Shaping a minibinder for a putative gamma-glutamylcyclotransferase

The target was a putative gamma-glutamylcyclotransferase from Gammaproteobacteria.

Target sequence: MSAGDAVFVYGLLTLPEVVHAITGQRYSMRPASLADYKSYGLSQQPGDTPVPALTDCPGHLQHGQVLLDVLAPELDKLDFFEELDSGLYLRQKVRVQSQGVWLDAWCYTAGPALLPYLAGEWSLQQVSEQQKKYLITQLIPSMLTTYHNLHGRCGTKAKASPLSED

Starting binder: GALIFQMFAARMLRIAERARAKGFSEEEVLDIAFEAARAVYDNMPPEQKRVLRRYFGRHHHHHDEDEDLRELLRRIFRR

Predicted starting complex, target first:
């Protein structure tokens, strides 16, 4: 049986409740580090909740978490979450170290258009409890509604006649 | 300003890309993207709403913002 993929996270996805809200799953999460990358805040960003972006930074050690055994359907939801929020992130494979072990993991990084807007530091302390609650109860459910419209409605809605709506 | 619009437009284009890959018509693509755009817009702070409104058409000052958003999406998708 194939194991899922590892995903290195350093922003809002370090919150298990956020990952659960997006994917419906709970993952084993371990401390991890990624060499030669640094996370930044954004000088402008859509929405009220501050988010980071990660890019190359030779000599820097970026701390975060690694999610283990993320299967393809859940990875697609994480991809949608990252694209829905910014549309300017990329996903690439990186080598991370977790508790003395090296592993390959997916990582969301800043795309070229985002680079001019990287500014300052980002930390979870910038995200209030009220913002976390709003993210989980409003923003993520809205994103999932769009996701389900894309994946469930086309096949059924396009084929259904108006007379069979009940 | 420019990043707010750029991120909004990029997000809507990626939704459109996914919808087209699933075989949705352009009318269906617009409807799906509009529901996402409405949710994003409704949750923007007032300052960001003002930035996005700069990209609405010039003749709508009576704030039928749903139609303004649909027209904005049509312009984004025609590019």
């Amino acid at each position: 049986m194939s194991a899922g993929d590892a995903v290195f996270v350093y922003g809002l996805l370090t919150l298990p409740e956020v990952v659960h809200a997006i994917t419906g799953q709970r993952y084993s999460m371990r401390p991890a580090s990624l060499a030669d990358y640094k996370s930044y805040g954004l000088s402008q960003q859509p929405g009220d909740t501050p988010v980071p972006a990660l890019t190359d930074c030779p000599g820097h050690l970026q701390h975060g978490q690694v999610l283990l055994d993320v299967l393809a359907p859940e990875l697609d939801k994480l991809d949608f979450f990252e694209e829905l929020d910014s549309g300017l992130y990329l996903r690439q494979k990186v080598r991370v170290q977790s508790q003395g072990v090296w592993l390959d993991a997916w990582c969301y990084t800043a795309g070229p258009a985002l680079l001019p807007y990287l500014a300052g530091e980002w930390s979870l302390q910038q995200v209030s409890e009220q913002q976390k609650k709003y993210l989980i109860t409003q923003l993520i459910p809205s994103m999932l509604t769009t996701y389900h419209n894309l994946h469930g409605r086309c096949g059924t809605k396009a084929k259904a006649s108006p007379l069979s709506e009940d | 300003g420019a990043l707010i619009f750029q991120m909004f437009a990029a997000r809507m284009l990626r939704i459109a890309e996914r919808a087209r890959a699933k075989g949705f018509s352009e009318e269906e693509v617009l409807d799906i993207a509009f529901e996402a755009a409405r949710a994003v817009y409704d949750n923007m702070p007032p300052e960001q709403k003002r930035v996005l409104r700069r990209y609405f058409g010039r003749h709508h000052h009576h704030h039928d913002e749903d139609e303004d958003l649909r027209e904005l999406l049509r312009r984004i998708f025609r590019r």

Every structure and binding outcome here was computed, and none was measured.

The first step made the swaps R11A/R14D in the binder's first helix. R11 had lain against target L84 and hydrogen-bonded to its backbone, while R14 had formed a salt bridge with target E83. Predicted affinity was much lower, so the starting design remained the parent, the best design so far. The variant had no reliable pose. Removing two positive charges and adding a negative one near an acidic loop was a plausible cause.

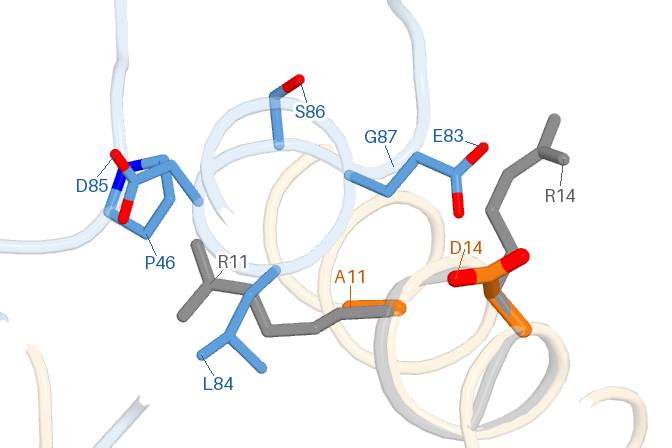
R11A/R14D laid onto the parent's pose near target E83 and L84, with old side chains gray, new ones orange and target residues blue. Only one of the repeated predictions is pictured each time, with dashes for its possible hydrogen bonds; some don't hold up in repeat predictions, and the text doesn't count them.

Step two combined R18F/E28K. In the first helix, R18 had paired with target D76 and E83 and rested on F80 and L150; E28, in the second helix, had no lasting contact. The variant was expected to be a far weaker binder and could not be placed with confidence. Phenylalanine cannot form arginine's salt bridges, though the charge reversal at 28 may also have mattered.

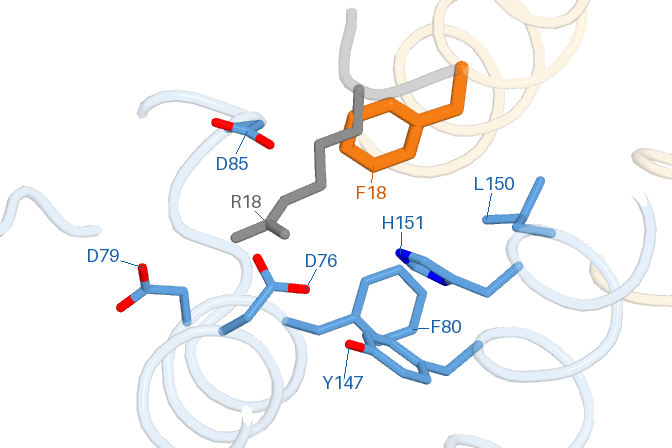
R18F near target D76, F80 and L150.

Step three tried L3E alone. Near the start of the first helix, L3 had packed against target Q44 and Y117, with its backbone hydrogen-bonded to Q44. Predicted affinity was lower. Glutamate reached both residues, but the hydrogen bond disappeared, as did the contact between binder I4 and target P46. A charged side chain probably suited the surface beside Y117 less well than a hydrophobic one.

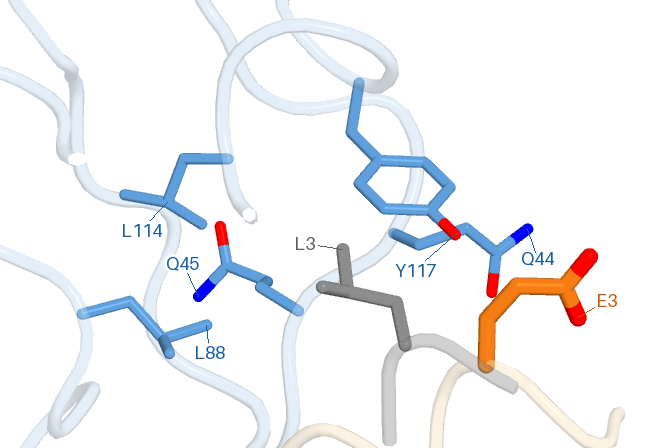
L3E beside target Q44 and Y117.

In step four, R11E/N43K changed the arginine at target L84 and a second-helix asparagine that had hydrogen-bonded to target Y134 and touched L139. Much weaker binding was predicted, and no dependable pose emerged. Glutamate may have been repelled by the acidic loop, or lysine may have fitted poorly beside Y134.

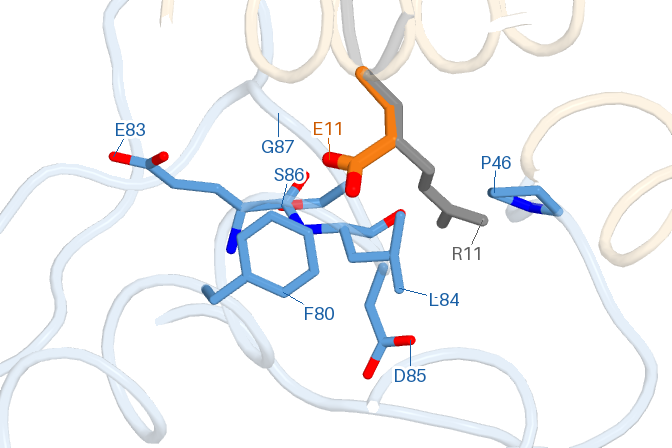
R11E laid onto the parent's pose, near target E83, L84 and D85.

Step five introduced A2N/E35I. A2, at the N-terminus, had only grazed target Q44 and Y117, and E35, in the second helix, had no steady partner. Predicted affinity was higher, and this variant became the parent. N2 stayed peripheral, whereas I35 packed against target S142 and T145. That added hydrophobic contact was the likelier source of the gain, although neither swap was tested alone. Binder R14 meanwhile lost its salt bridge to target E83.

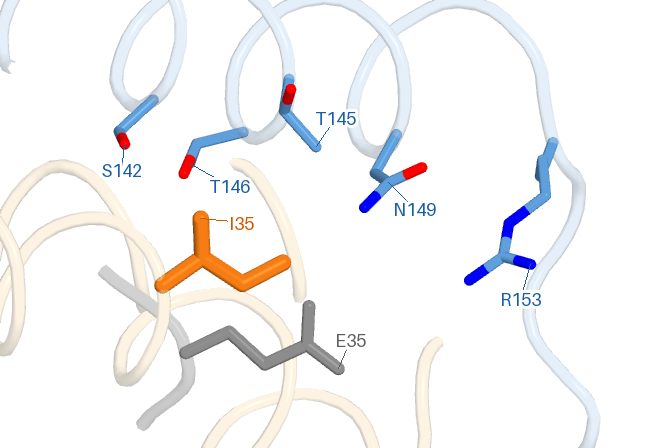
E35I beside target S142, T145 and T146.

Step six was L3Y/N43S. In this parent, L3 touched target Q44, L114 and Y117, while N43 leaned on target Y134 and shared a backbone hydrogen bond with D48. The result was expected to be a stronger binder, and both swaps were carried forward. S43 preserved asparagine's contacts. Y3 kept its packing on Q44 and Y117 but lost L114 and the backbone bond to Q44. An aromatic ring may have suited Y117, but the contacts did not clearly explain the gain.

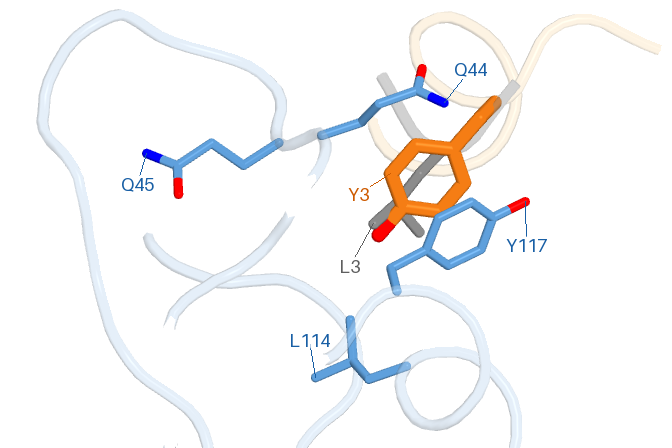
L3Y near target Q44, L114 and Y117.

Next came R18A/S43K. R18 had held a salt bridge to target D76 and touched F80, and S43 had sat against target Y134 and D48. Predicted affinity was far lower, with no trustworthy pose. Both positions had featured in earlier losses, so the missing salt bridge and the long, charged lysine were each plausible causes.

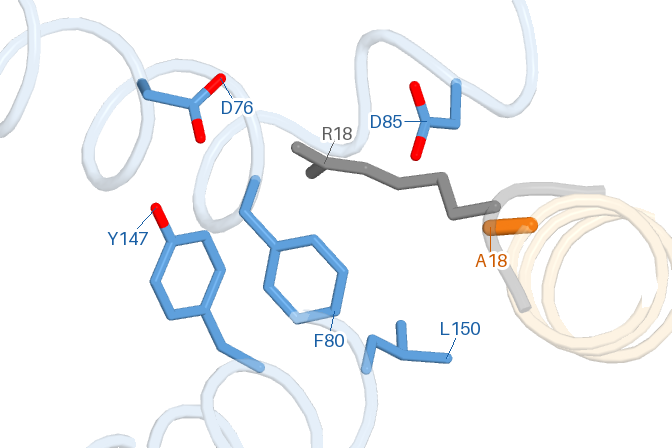
R18A near target D76 and F80.

Step eight made the single swap M7R in the first helix, where methionine had contacted target P46 and G87. Predicted affinity was higher, giving a new parent. R7 packed against target P46 and L88 and formed a salt bridge with E83. Binder R11 also shifted, leaving target L84 for E83 and the backbone of F81. Arginine probably suited this site because its hydrocarbon stem could replace methionine's packing while its charged tip reached an acid.

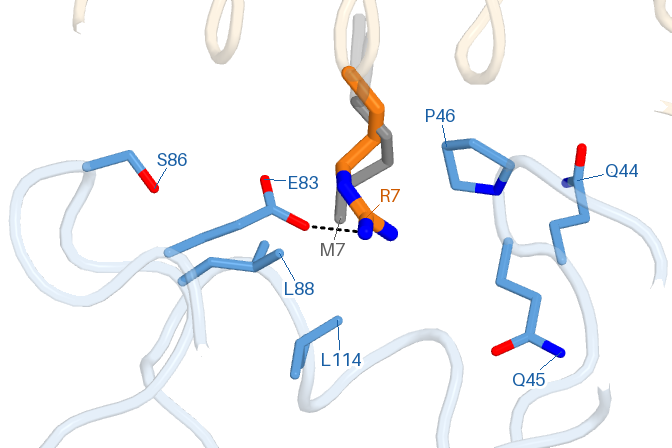
M7R among target P46, E83 and L88.

Step nine paired G1M/Y3L. The terminal G1 had no persistent contact, and Y3 had rested on target Q44 and Y117. This design was expected to be a much weaker binder. M1 found no partner, L3 touched the same residues as tyrosine, and binder R11 lost its bond to the target F81 backbone. These modest changes left the size of the drop unexplained.

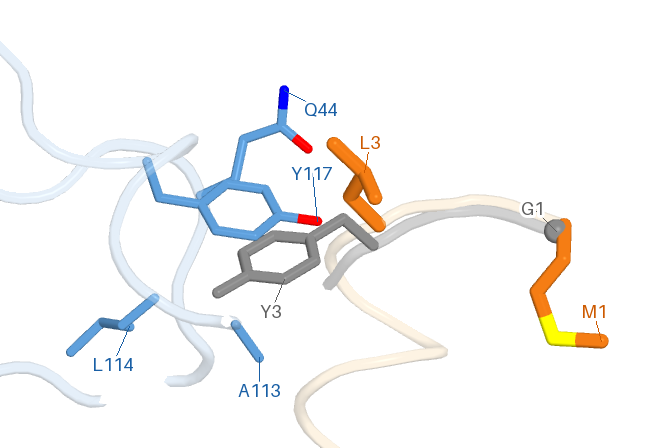
G1M/Y3L near target Q44 and Y117.

Step ten tested Y3L/Q48N, replacing the same tyrosine and a third-helix glutamine that had touched target P46 and hydrogen-bonded to the backbones of Q45 and G47. Predicted affinity was lower. L3 regained target L114 and the backbone bond to Q44, while N48 bonded to the backbones of target Q45 and P46. The shorter amide may have fitted this loop less well, but losing tyrosine could equally have been responsible.

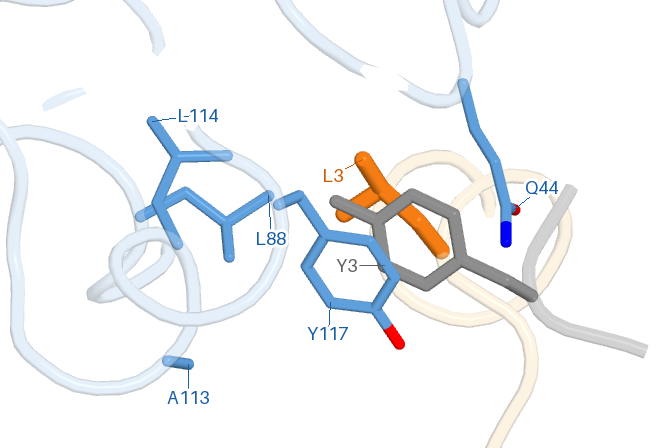
Y3L near target Q44, L114 and Y117.

In step eleven the swaps were G23A/Q48V. G23, in the loop between the first two helices, had made a backbone hydrogen bond to target R153, and Q48 had held the target's Q45–G47 loop. The prediction was for much lower affinity. A23 contacted target K157 and A158 instead, binder E28 lost a salt bridge to target R153, and V48 scarcely reached its loop. Valine's side chain cannot hydrogen-bond, which probably contributed, as may the rearrangement around R153.

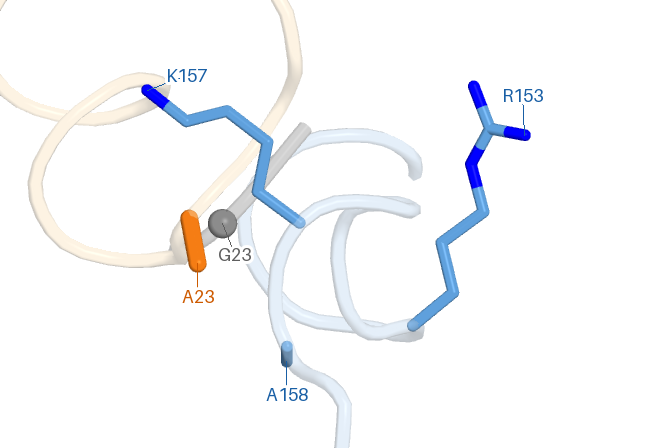
G23A near target R153, K157 and A158.

Step twelve applied R11A/R18E. R11 had paired with target E83 and bonded to the F81 backbone; R18 had paired with target D76 and touched L150. A far weaker binder was expected. A11 merely brushed target L84, and E18 hydrogen-bonded to target H151, leaving both salt bridges broken. Every step that replaced either arginine had fared badly, suggesting that this acidic face favored positive charge, although neither was ever changed alone.

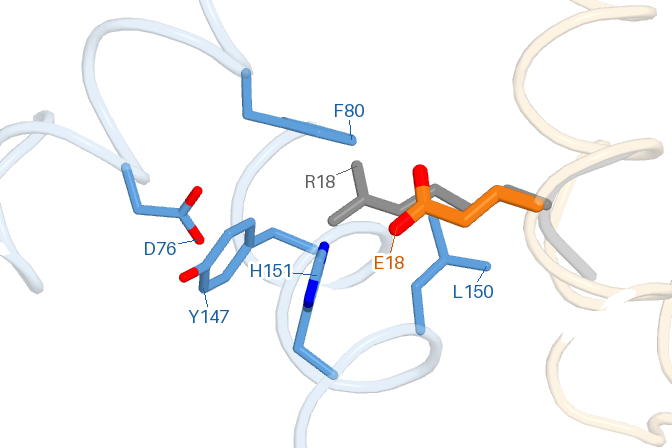
R18E near target D76, L150 and H151.

Step thirteen brought I32V/Q48E. In the second helix, I32 had packed against target N149 and L150, with a backbone hydrogen bond to T146, while Q48 had bonded to the target's Q45 and G47 backbones. Predicted affinity was much lower, and the pose was uncertain. Valine offers less packing surface, and glutamate cannot donate hydrogen bonds as glutamine does; either could have hurt.

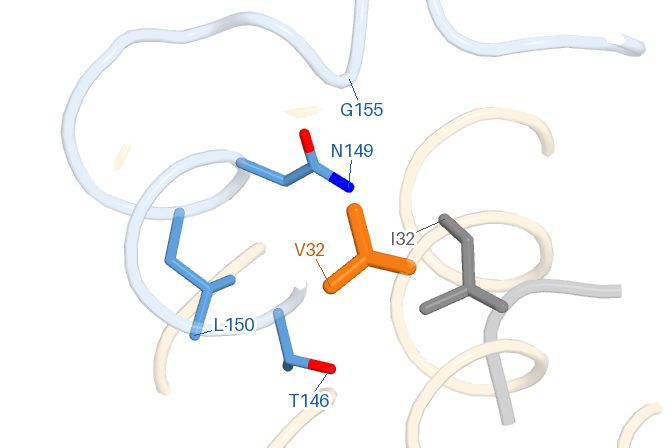
I32V beside target T146, N149 and L150.

Step fourteen changed two first-helix neighbors, Y3L/I4F. Y3 had lain against target Q44 and Y117, and I4 against Q45 and P46. The variant was expected to be a considerably weaker binder. L3 again added target L114 and the bond to Q44, but F4 retained only P46. The ring may have been too bulky there, though Y3L had now appeared in three losing pairs and could have shared the blame.

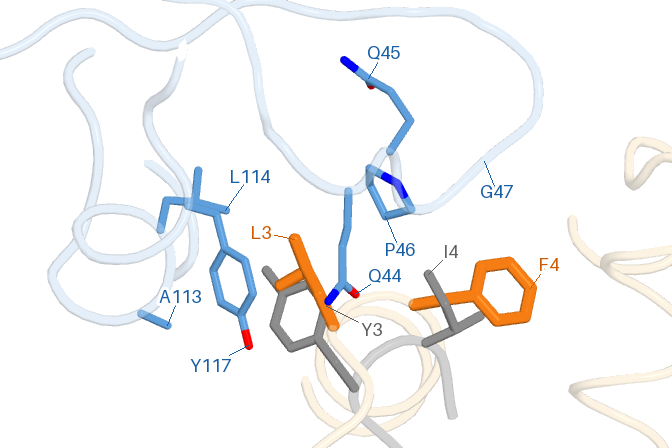
Y3L/I4F near target Q44, Q45, P46 and Y117.

Step fifteen made R14K/A39H. R14 had packed against target D85 and S86, and A39, in the second helix, had a backbone hydrogen bond to target Y134. Predicted affinity was far lower, and no convincing pose was found. Since lysine preserved the charge, crowding by histidine was a reasonable suspect, but arginine's shape may also have counted.

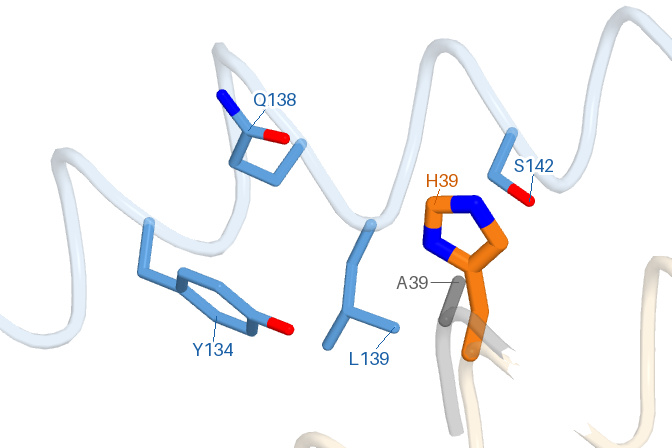
A39H near target Y134, L139 and S142.

The best design overall was the parent from step eight, carrying A2N/L3Y/M7R/E35I/N43S. It had a confidently modelled interface and much higher predicted affinity than the start.

Final binder: GNYIFQRFAARMLRIAERARAKGFSEEEVLDIAFIAARAVYDSMPPEQKRVLRRYFGRHHHHHDEDEDLRELLRRIFRR

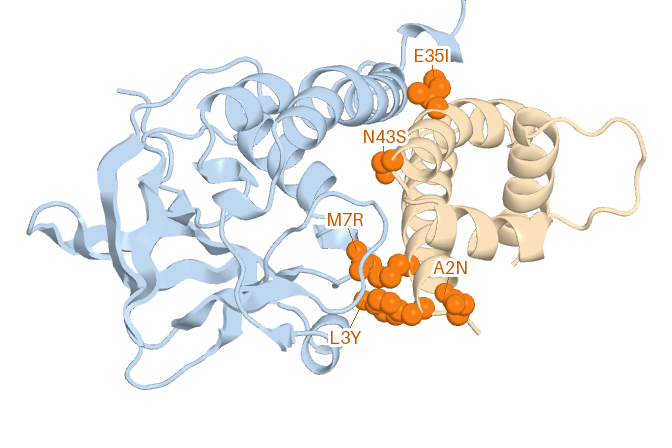
The final complex, with the target pale blue, the binder pale orange and side chains that differ from the start as orange spheres.

The predictions favored arginines at binder positions 7, 11, 14 and 18, facing the target's acidic stretch from D76 to D85, with the most direct evidence for R7. They also favored hydrophobic packing by binder I32 and I35 along the target helix from S142 to L150, where unchanged I15 and A36 also sat. At the target's Q44–D48 loop, the preferred set was an aromatic Y3 that also reached target Y117, a branched I4, a small S43 and a hydrogen-bonding Q48. Binder G23 and E28 held target R153, and the small A39 sat by target Y134.

The predictions argued against acids at binder positions 3, 11, 14, 18 and 48, lysine at 43, extra bulk at 4, 23 or 39, and shorter side chains at 32 or 48. Apart from L3E, those warnings came from paired swaps and remained tentative for any single position.